An arginine on a strand of the target, a bacterial GNAT family N-acetyltransferase, met aromatic, polar and acidic side chains of the starting nanobody all at once. All structures and outcomes here were computed, not measured, with each design judged at its predicted interface.

Target: MADLTVTRNADAQRYEGRLDGAGGDGPPDLATIAYRLRDDVDPPVIALVHTEVPESLRGEGVGGRLVRQALDDIRSRGERLLPECGFVESWVSEHPDYQDLLQG

Starting nanobody: QVQLQESGGGLVQAGGSLRLSCAVSGSISGIKFMDWYRQAPGKQRELVASLASDGFTFYADSVKGRFTITRDNAKNTVYLQMNSLKPEDTAVYYCHASKFDVSGGGSWTDYWGQGTQVTVSS

Predicted structure:
């Protein structure tokens, strides 16, 4: 199973996931979770609003792996999660260990 | 394009109540947050209340328990009910929307109303 490298791209307001060693001669396809950070509240709240996994990355569990790593990063930053995307919402509902991140 | 029009501001005695309205029109699909901000003279604009598209709400500590943000989807209108008003609540109140558009790889756009004055007399 190829390693998934996940970065939080603040300029694009999204998490980006790519499989190590994947892809041909072109730029690597990215799985993404778009977000909006509300750092004008304490603790900060991050809303995850849209998840997209390109066809080329399907079949490796990339969507769920991206959500998990994004949520680990969110926890490490002391942020609270607002799932505004059906994929993230469903994933969290099935993973009780991550429900402590939910706002309220 | 999204258009935001505030109303309901005015002069009120301390301890009184007002309800602000923000009428929302245009391409409203994709709005993720509807917010109220306020700006007092000589101060920076600050968040007062926020309503996420799923109904979750945030409030500034200074207004918790006194202000309530709500939405009427049939009228495409967001409200700020302000109770127990204090002179320090005097400000211009702005409606704000954050919209996410998935086309073209995804983008955020912020929309602002023109503001409505709230003046609370002692």
């Amino acid at each position: 199973m190829a390693d998934l490298t996940v970065t939080r791209n603040a300029d694009a307001q999204r998490y980006e996931g790519r499989l190590d060693g994947a892809g041909g001669d072109g730029p690597p396809d990215l799985a993404t979770i778009a977000y909006r950070l509300r750092d004008d509240v304490d603790p900060p709240v991050i809303a995850l609003v849209h998840t997209e996994v390109p066809e080329s990355l399907r079949g490796e569990g990339v969507g769920g792996r991206l959500v998990r790593q994004a949520l680990d990063d969110i926890r490490s930053r002391g942020e609270r999660l607002l799932p505004e995307c059906g994929f993230v919402e469903s994933w969290v509902s099935e993973h009780p260990d991550y429900q402590d991140l939910l706002q309220g | 394009q999204v258009q935001l029009q505030e109303s309901g501001g005015g002069l009120v005695q301390a301890g009184g109540s007002l309800r602000l309205s923000c009428a929302v029109s245009g391409s409203i699909s994709g709005i993720k947050f509807m917010d109220w901000y306020r700006q007092a003279p000589g101060k920076q604009r600050e968040l007062v209340a926020s309503l996420a598209s799923d109904g979750f709400t945030f409030y500034a500590d200074s207004v918790k328990g006194r202000f309530t943000i709500t939405r009427d989807n049939a009228k495409n209108t967001v409200y700020l009910q302000m109770n127990s008003l204090k002179p320090e609540d005097t400000a211009v109140y702005y409606c704000h929307a954050s919209k996410f558009d998935v086309s073209g790889g995804g983008s955020w756009t912020d929309y602002w109303g023109q503001g409505t004055q709230v003046t609370v007399s002692s």

Numbering is sequential along each chain, not by an antibody scheme. Each mutant was made from, and compared with, the working design, the best up to that point.

## Mutant 1: F33Y

F33Y added a hydroxyl to the binder's CDR1 Phe33, which lay against target Arg36, Arg38, Ala47 and Leu82. It was predicted to be severely damaging. The pose shifted, and Tyr33 hydrogen-bonded to target Glu84, keeping only Arg36 of its old partners. The binder's Phe56 and Trp108 also lost contacts. The original niche probably had no room for a hydroxyl.

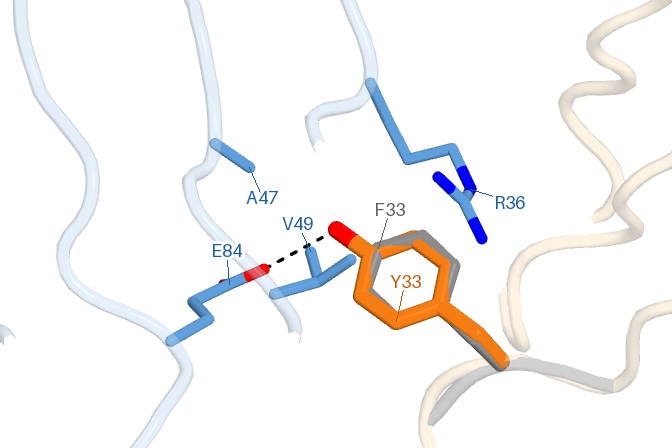
F33Y near target Arg36, Ala47, Val49 and Glu84, with the old binder overlaid on the new pose (old side chain gray, new orange, target blue). Only one of the repeated predictions is pictured each time, with dashes for its possible hydrogen bonds; the description keeps to bonds found in a majority of the models.

## Mutant 2: D110Q

In CDR3, D110Q neutralized an aspartate that formed a salt bridge with target Arg36. The mutant was far inferior by the score. No reliable pose emerged, suggesting that an amide could not substitute for the charge.

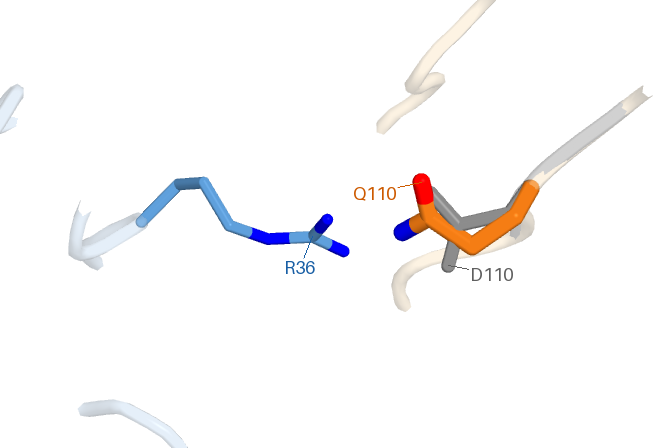
D110Q beside target Arg36, overlaid on the earlier pose.

## Mutant 3: K32I/F58I

Isoleucine replaced both CDR1 Lys32, which touched target Val49, and CDR2 Phe58, which rested on target Val41 and Val45. The pair was predicted to be tolerated, without gain, and was not kept. Both isoleucines retained those contacts, and Ile32 also reached target Glu84. Aliphatic side chains apparently sufficed against these valines.

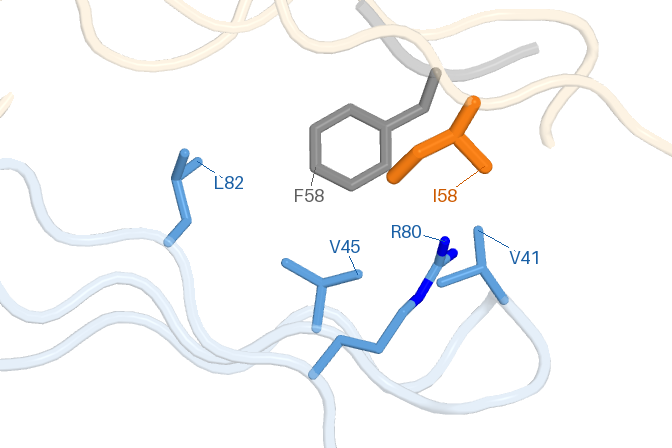
F58I with target Val41, Val45, Arg80 and Leu82.

## Mutant 4: A52L

A52L enlarged a CDR2 alanine that only grazed target Leu82 and Glu84. By the score, the result was plainly inferior. Leu52 settled against Leu82, a seemingly suitable partner, so the contacts left the decline unexplained.

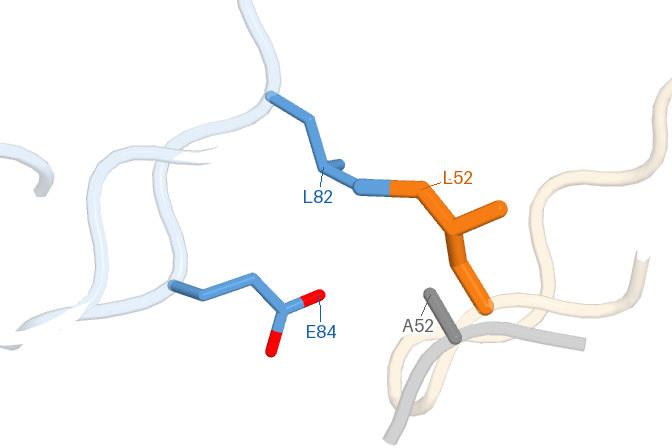
A52L near target Leu82 and Glu84.

## Mutant 5: F33Y/F56H/S98E

F33Y returned, at the position facing target Arg36, Arg38, Ala47 and Leu82. With it came replacements of CDR2 Phe56, against target Leu82 and Gln103, and CDR3 Ser98, hydrogen-bonded to Arg36. The combination was predicted to be highly damaging and had no dependable pose. F33Y alone could account for that, leaving the other replacements unjudged.

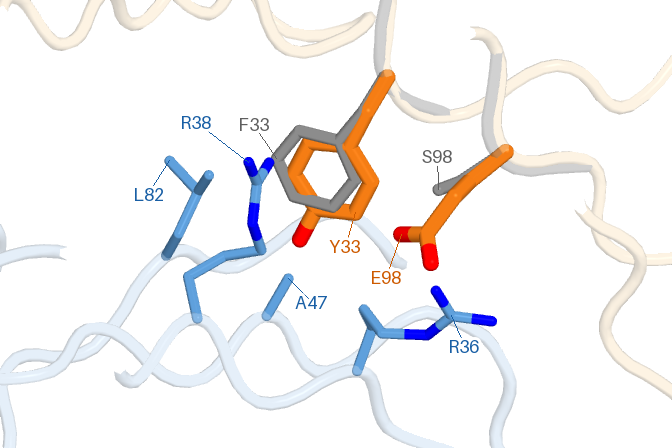
F33Y and S98E with target Arg36, Arg38, Ala47 and Leu82, overlaid on the earlier pose.

## Mutant 6: S98T/F100Y/W108D

These replacements all fell in CDR3. Ser98 bonded to target Arg36, and Phe100 covered target Ala34, Val49 and His50. Trp108 spanned target Gln13, Tyr35, Arg36 and Val49, hydrogen-bonding to the Tyr35 backbone. The mutant proved far inferior by the score and could not be placed with confidence. Losing the broad indole was the likeliest cause, though it was not isolated.

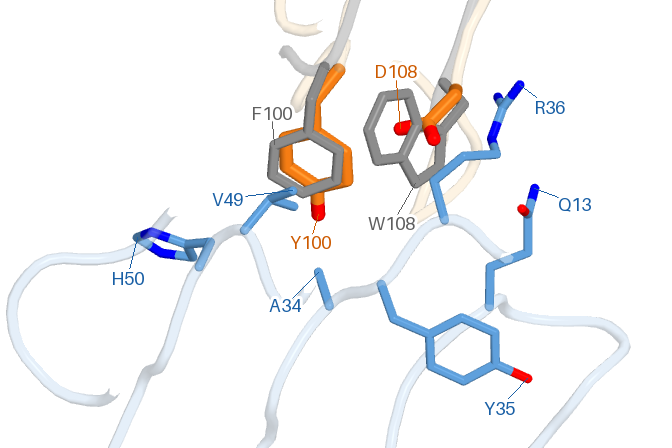
W108D and F100Y with target Gln13, Ala34, Tyr35, Arg36, Val49 and His50, overlaid on the earlier pose.

## Mutant 7: F56T/W108E

Threonine replaced the binder's Phe56, against target Leu82 and Gln103, while glutamate replaced Trp108, which stretched across target Gln13, Tyr35, Arg36 and Val49. Together they were predicted to be very damaging. The pose was again uncertain. An acid probably could not supply the indole's surface or hydrogen-bond donor, although F56T may have contributed.

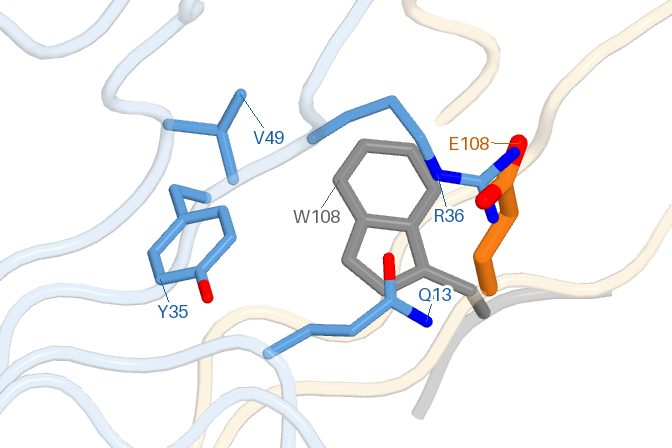
W108E with target Gln13, Tyr35, Arg36 and Val49, overlaid on the earlier pose.

## Mutant 8: V102D/S107T

In CDR3, Val102 leaned on target His50, while Ser107 had no lasting target contact. Replacing both gave a far inferior design by the score. Asp102 still touched His50 and Thr107 remained free, but the binder's Trp108 lost target Gln13. Either the new charge or the added branch may have disturbed the loop.

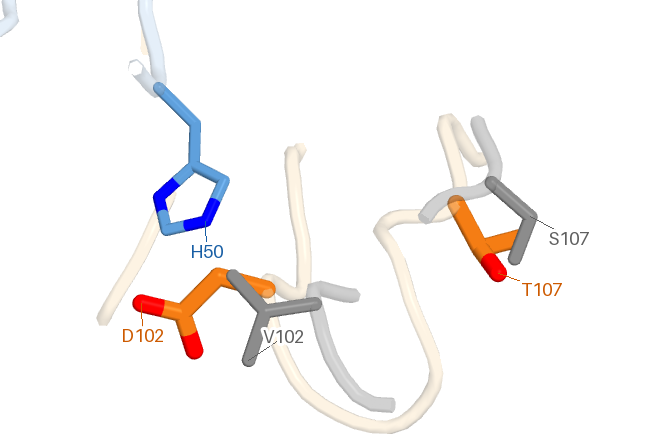
V102D and S107T, with target His50.

## Mutant 9: F56I

F56I swapped the CDR2 ring lying on target Leu82 and Gln103 for a branched aliphatic group. It was predicted to be advantageous, and this mutant became the working design. Ile56 touched only Leu82, perhaps fitting it more comfortably than the ring had.

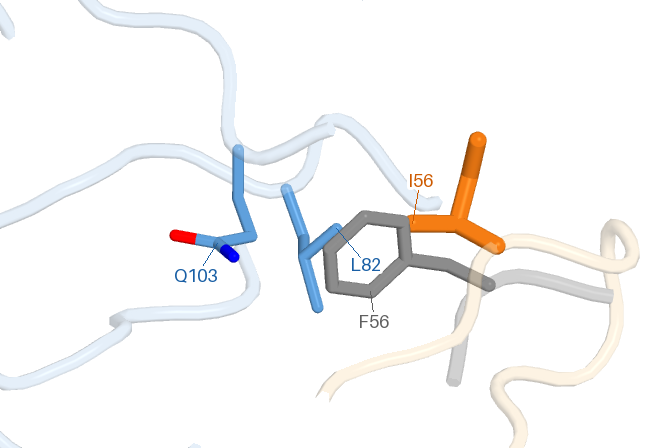
F56I near target Leu82 and Gln103.

## Mutant 10: A52F

A52F put a ring where the binder's Ala52 brushed target Leu82 and Glu84. Predicted to be tolerated but no improvement, it was dropped. Phe52 reached target Val41, Val45 and Leu82, and the binder's Asp54 no longer crowded the like-charged Glu84. However, binder Phe33 lost Leu82 and framework Tyr37 lost a hydrogen bond to target Arg38. Gains and losses may have cancelled; size alone could not explain why leucine had fared worse.

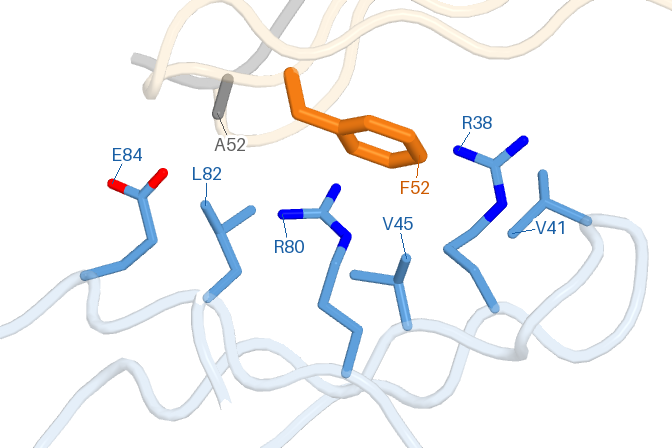
A52F with target Arg38, Val41, Val45, Arg80, Leu82 and Glu84.

## Mutant 11: D110Y

D110Y exchanged the binder's salt-bridge partner of target Arg36 for an aromatic residue. The score placed it as far inferior. Tyr110 lay against Arg36 and hydrogen-bonded to target Gln13. As with glutamine, the missing negative charge was the probable cause.

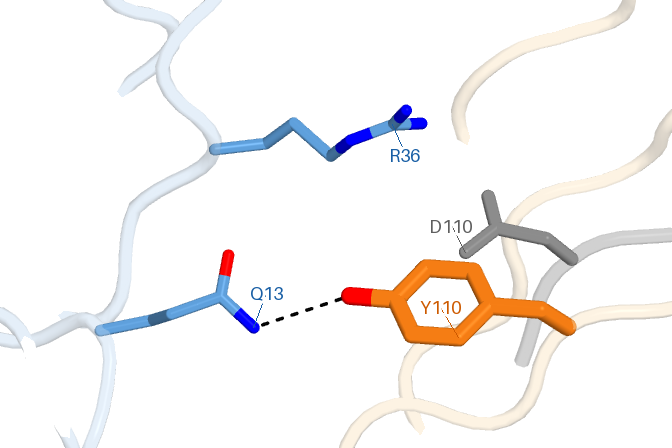
D110Y near target Gln13 and Arg36.

## Mutant 12: D54S/F58I

In CDR2, Asp54 sat against the like-charged target Glu84, and Phe58 now touched target Arg38, Val41 and Val45. The double replacement was superior by the score and became the working design. Ser54 made hydrogen bonds to Glu84, including one through backbone, and Ile58 contacted target Val45 and Gln103. Binder Phe33 lost Arg38, and Ser98 lost its bond to target Arg36. Relief of repulsion plausibly drove the gain, although D54S was never tested alone.

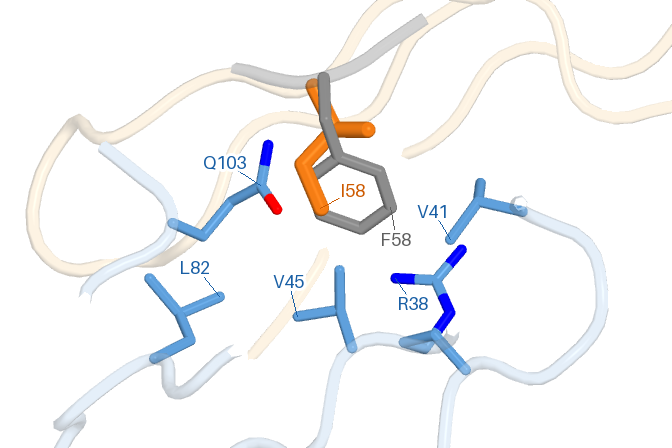
F58I with target Arg38, Val41, Val45, Leu82 and Gln103.

## Mutant 13: S54Q/I58D

This mutant lengthened the binder's Ser54, bonded to target Glu84, and put an acid in place of Ile58, against target Val45 and Gln103. The pair was predicted to be strongly damaging. Gln54 touched target Leu82 and Glu84 but kept only the backbone hydrogen bond, while Asp58 hardly reached the target. Both weaker bonding and a charge facing valines may have mattered.

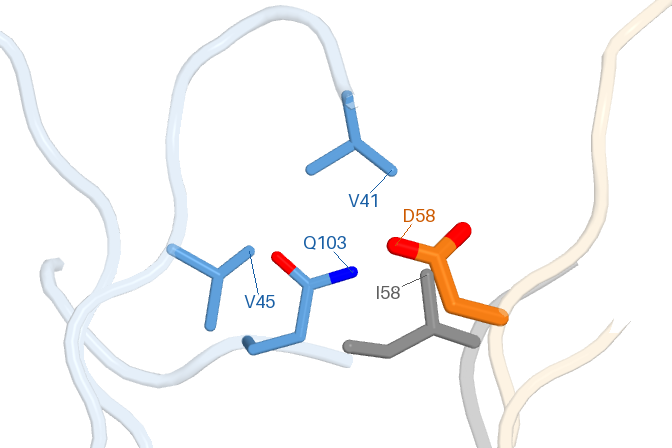
I58D near target Val41, Val45 and Gln103.

## Mutant 14: K32I/S50T/A52S

The binder's Lys32 touched target Val49, its CDR2 Ser50 hydrogen-bonded to target Arg38, and Ala52 skimmed target Leu82 and Glu84. Replacing all three was predicted to be advantageous, giving a new working design. Ile32 contacted Val49 and Glu84, Thr50 kept the Arg38 bond, and Ser52 hydrogen-bonded to Glu84. Binder Phe33 regained Arg38, and Ile58 regained target Val41. Another hydroxyl at Glu84 was an attractive explanation, but no replacement was isolated.

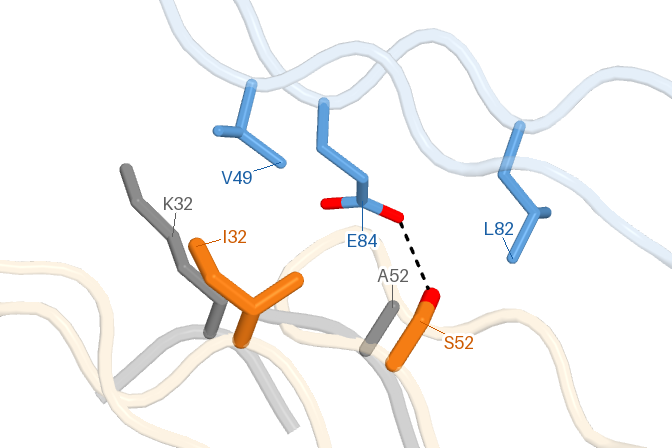
K32I and A52S with target Val49, Leu82 and Glu84.

## Mutant 15: F33Q/D35N/S54T

Amides replaced CDR1 Phe33, nestled among target Arg36, Arg38, Ala47 and Leu82, and Asp35, salt-bridged to Arg38. Threonine replaced Ser54, bonded to target Glu84. The design was far inferior by the score. Both amides hydrogen-bonded to Arg38, Thr54 only skimmed target Pro83 and Glu84, and binder Trp108 lost target Gln13. Ser98 regained its bond to Arg36, but such gains apparently could not offset the lost ring, charge and Glu84 bonds.

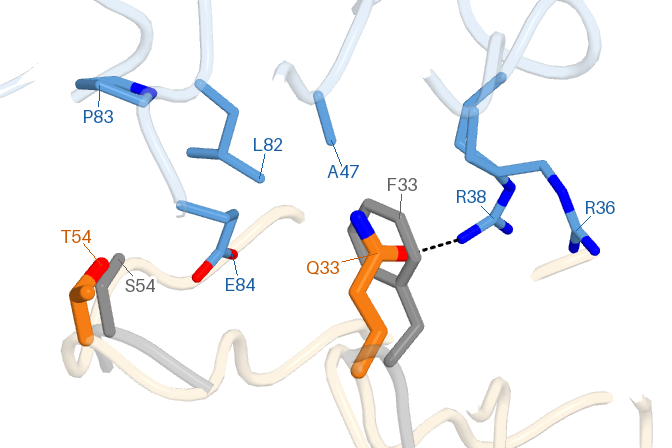
F33Q and S54T with target Arg36, Arg38, Ala47, Leu82, Pro83 and Glu84.

## Mutant 16: F100Y

F100Y added a hydroxyl to the CDR3 ring covering target Ala34, Val49 and His50. It was predicted to be tolerated, with no advantage, and was not kept. Tyr100 made the same contacts, suggesting that this replacement had not caused mutant 6's collapse.

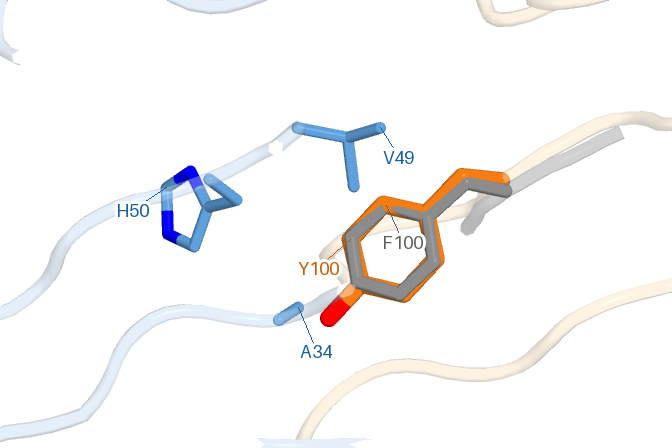
F100Y with target Ala34, Val49 and His50.

## The final design

Mutant 14 was the overall best, carrying K32I/S50T/A52S/D54S/F56I/F58I. It was far superior to the start by the score, with a confidently predicted interface.

Final nanobody: QVQLQESGGGLVQAGGSLRLSCAVSGSISGIIFMDWYRQAPGKQRELVATLSSSGITIYADSVKGRFTITRDNAKNTVYLQMNSLKPEDTAVYYCHASKFDVSGGGSWTDYWGQGTQVTVSS

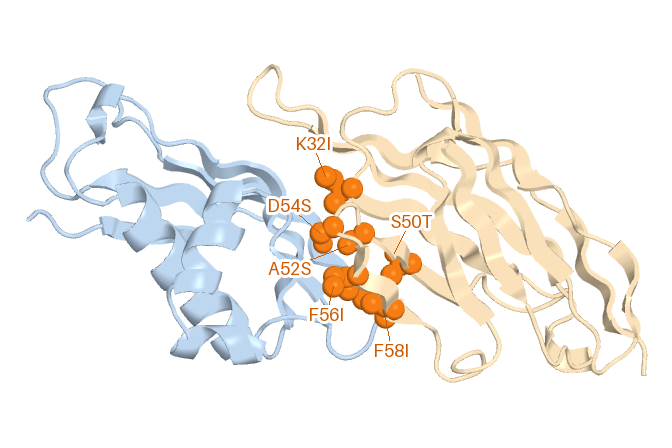
The final complex, with the target pale blue, the binder pale orange and side chains differing from the start as orange spheres.

## What the target wants

The predictions favored acids opposite the target's strand arginines: binder Asp110 at Arg36 and, less firmly established, Asp35 at Arg38. They favored phenylalanine at binder position 33, tryptophan at 108 along target Tyr35, and phenylalanine or tyrosine at 100. Around target Glu84, the best design used serines at 52, 53 and 54. Isoleucines at 56 and 58 suited the hydrophobic patch of target Leu82, Val41 and Val45.

The predictions argued against tyrosine at binder position 33, leucine at 52 and loss of the charge at 110. On evidence from combined replacements only, they also disfavored acids at 54, 58, 102 and 108, and residues larger than serine at 54.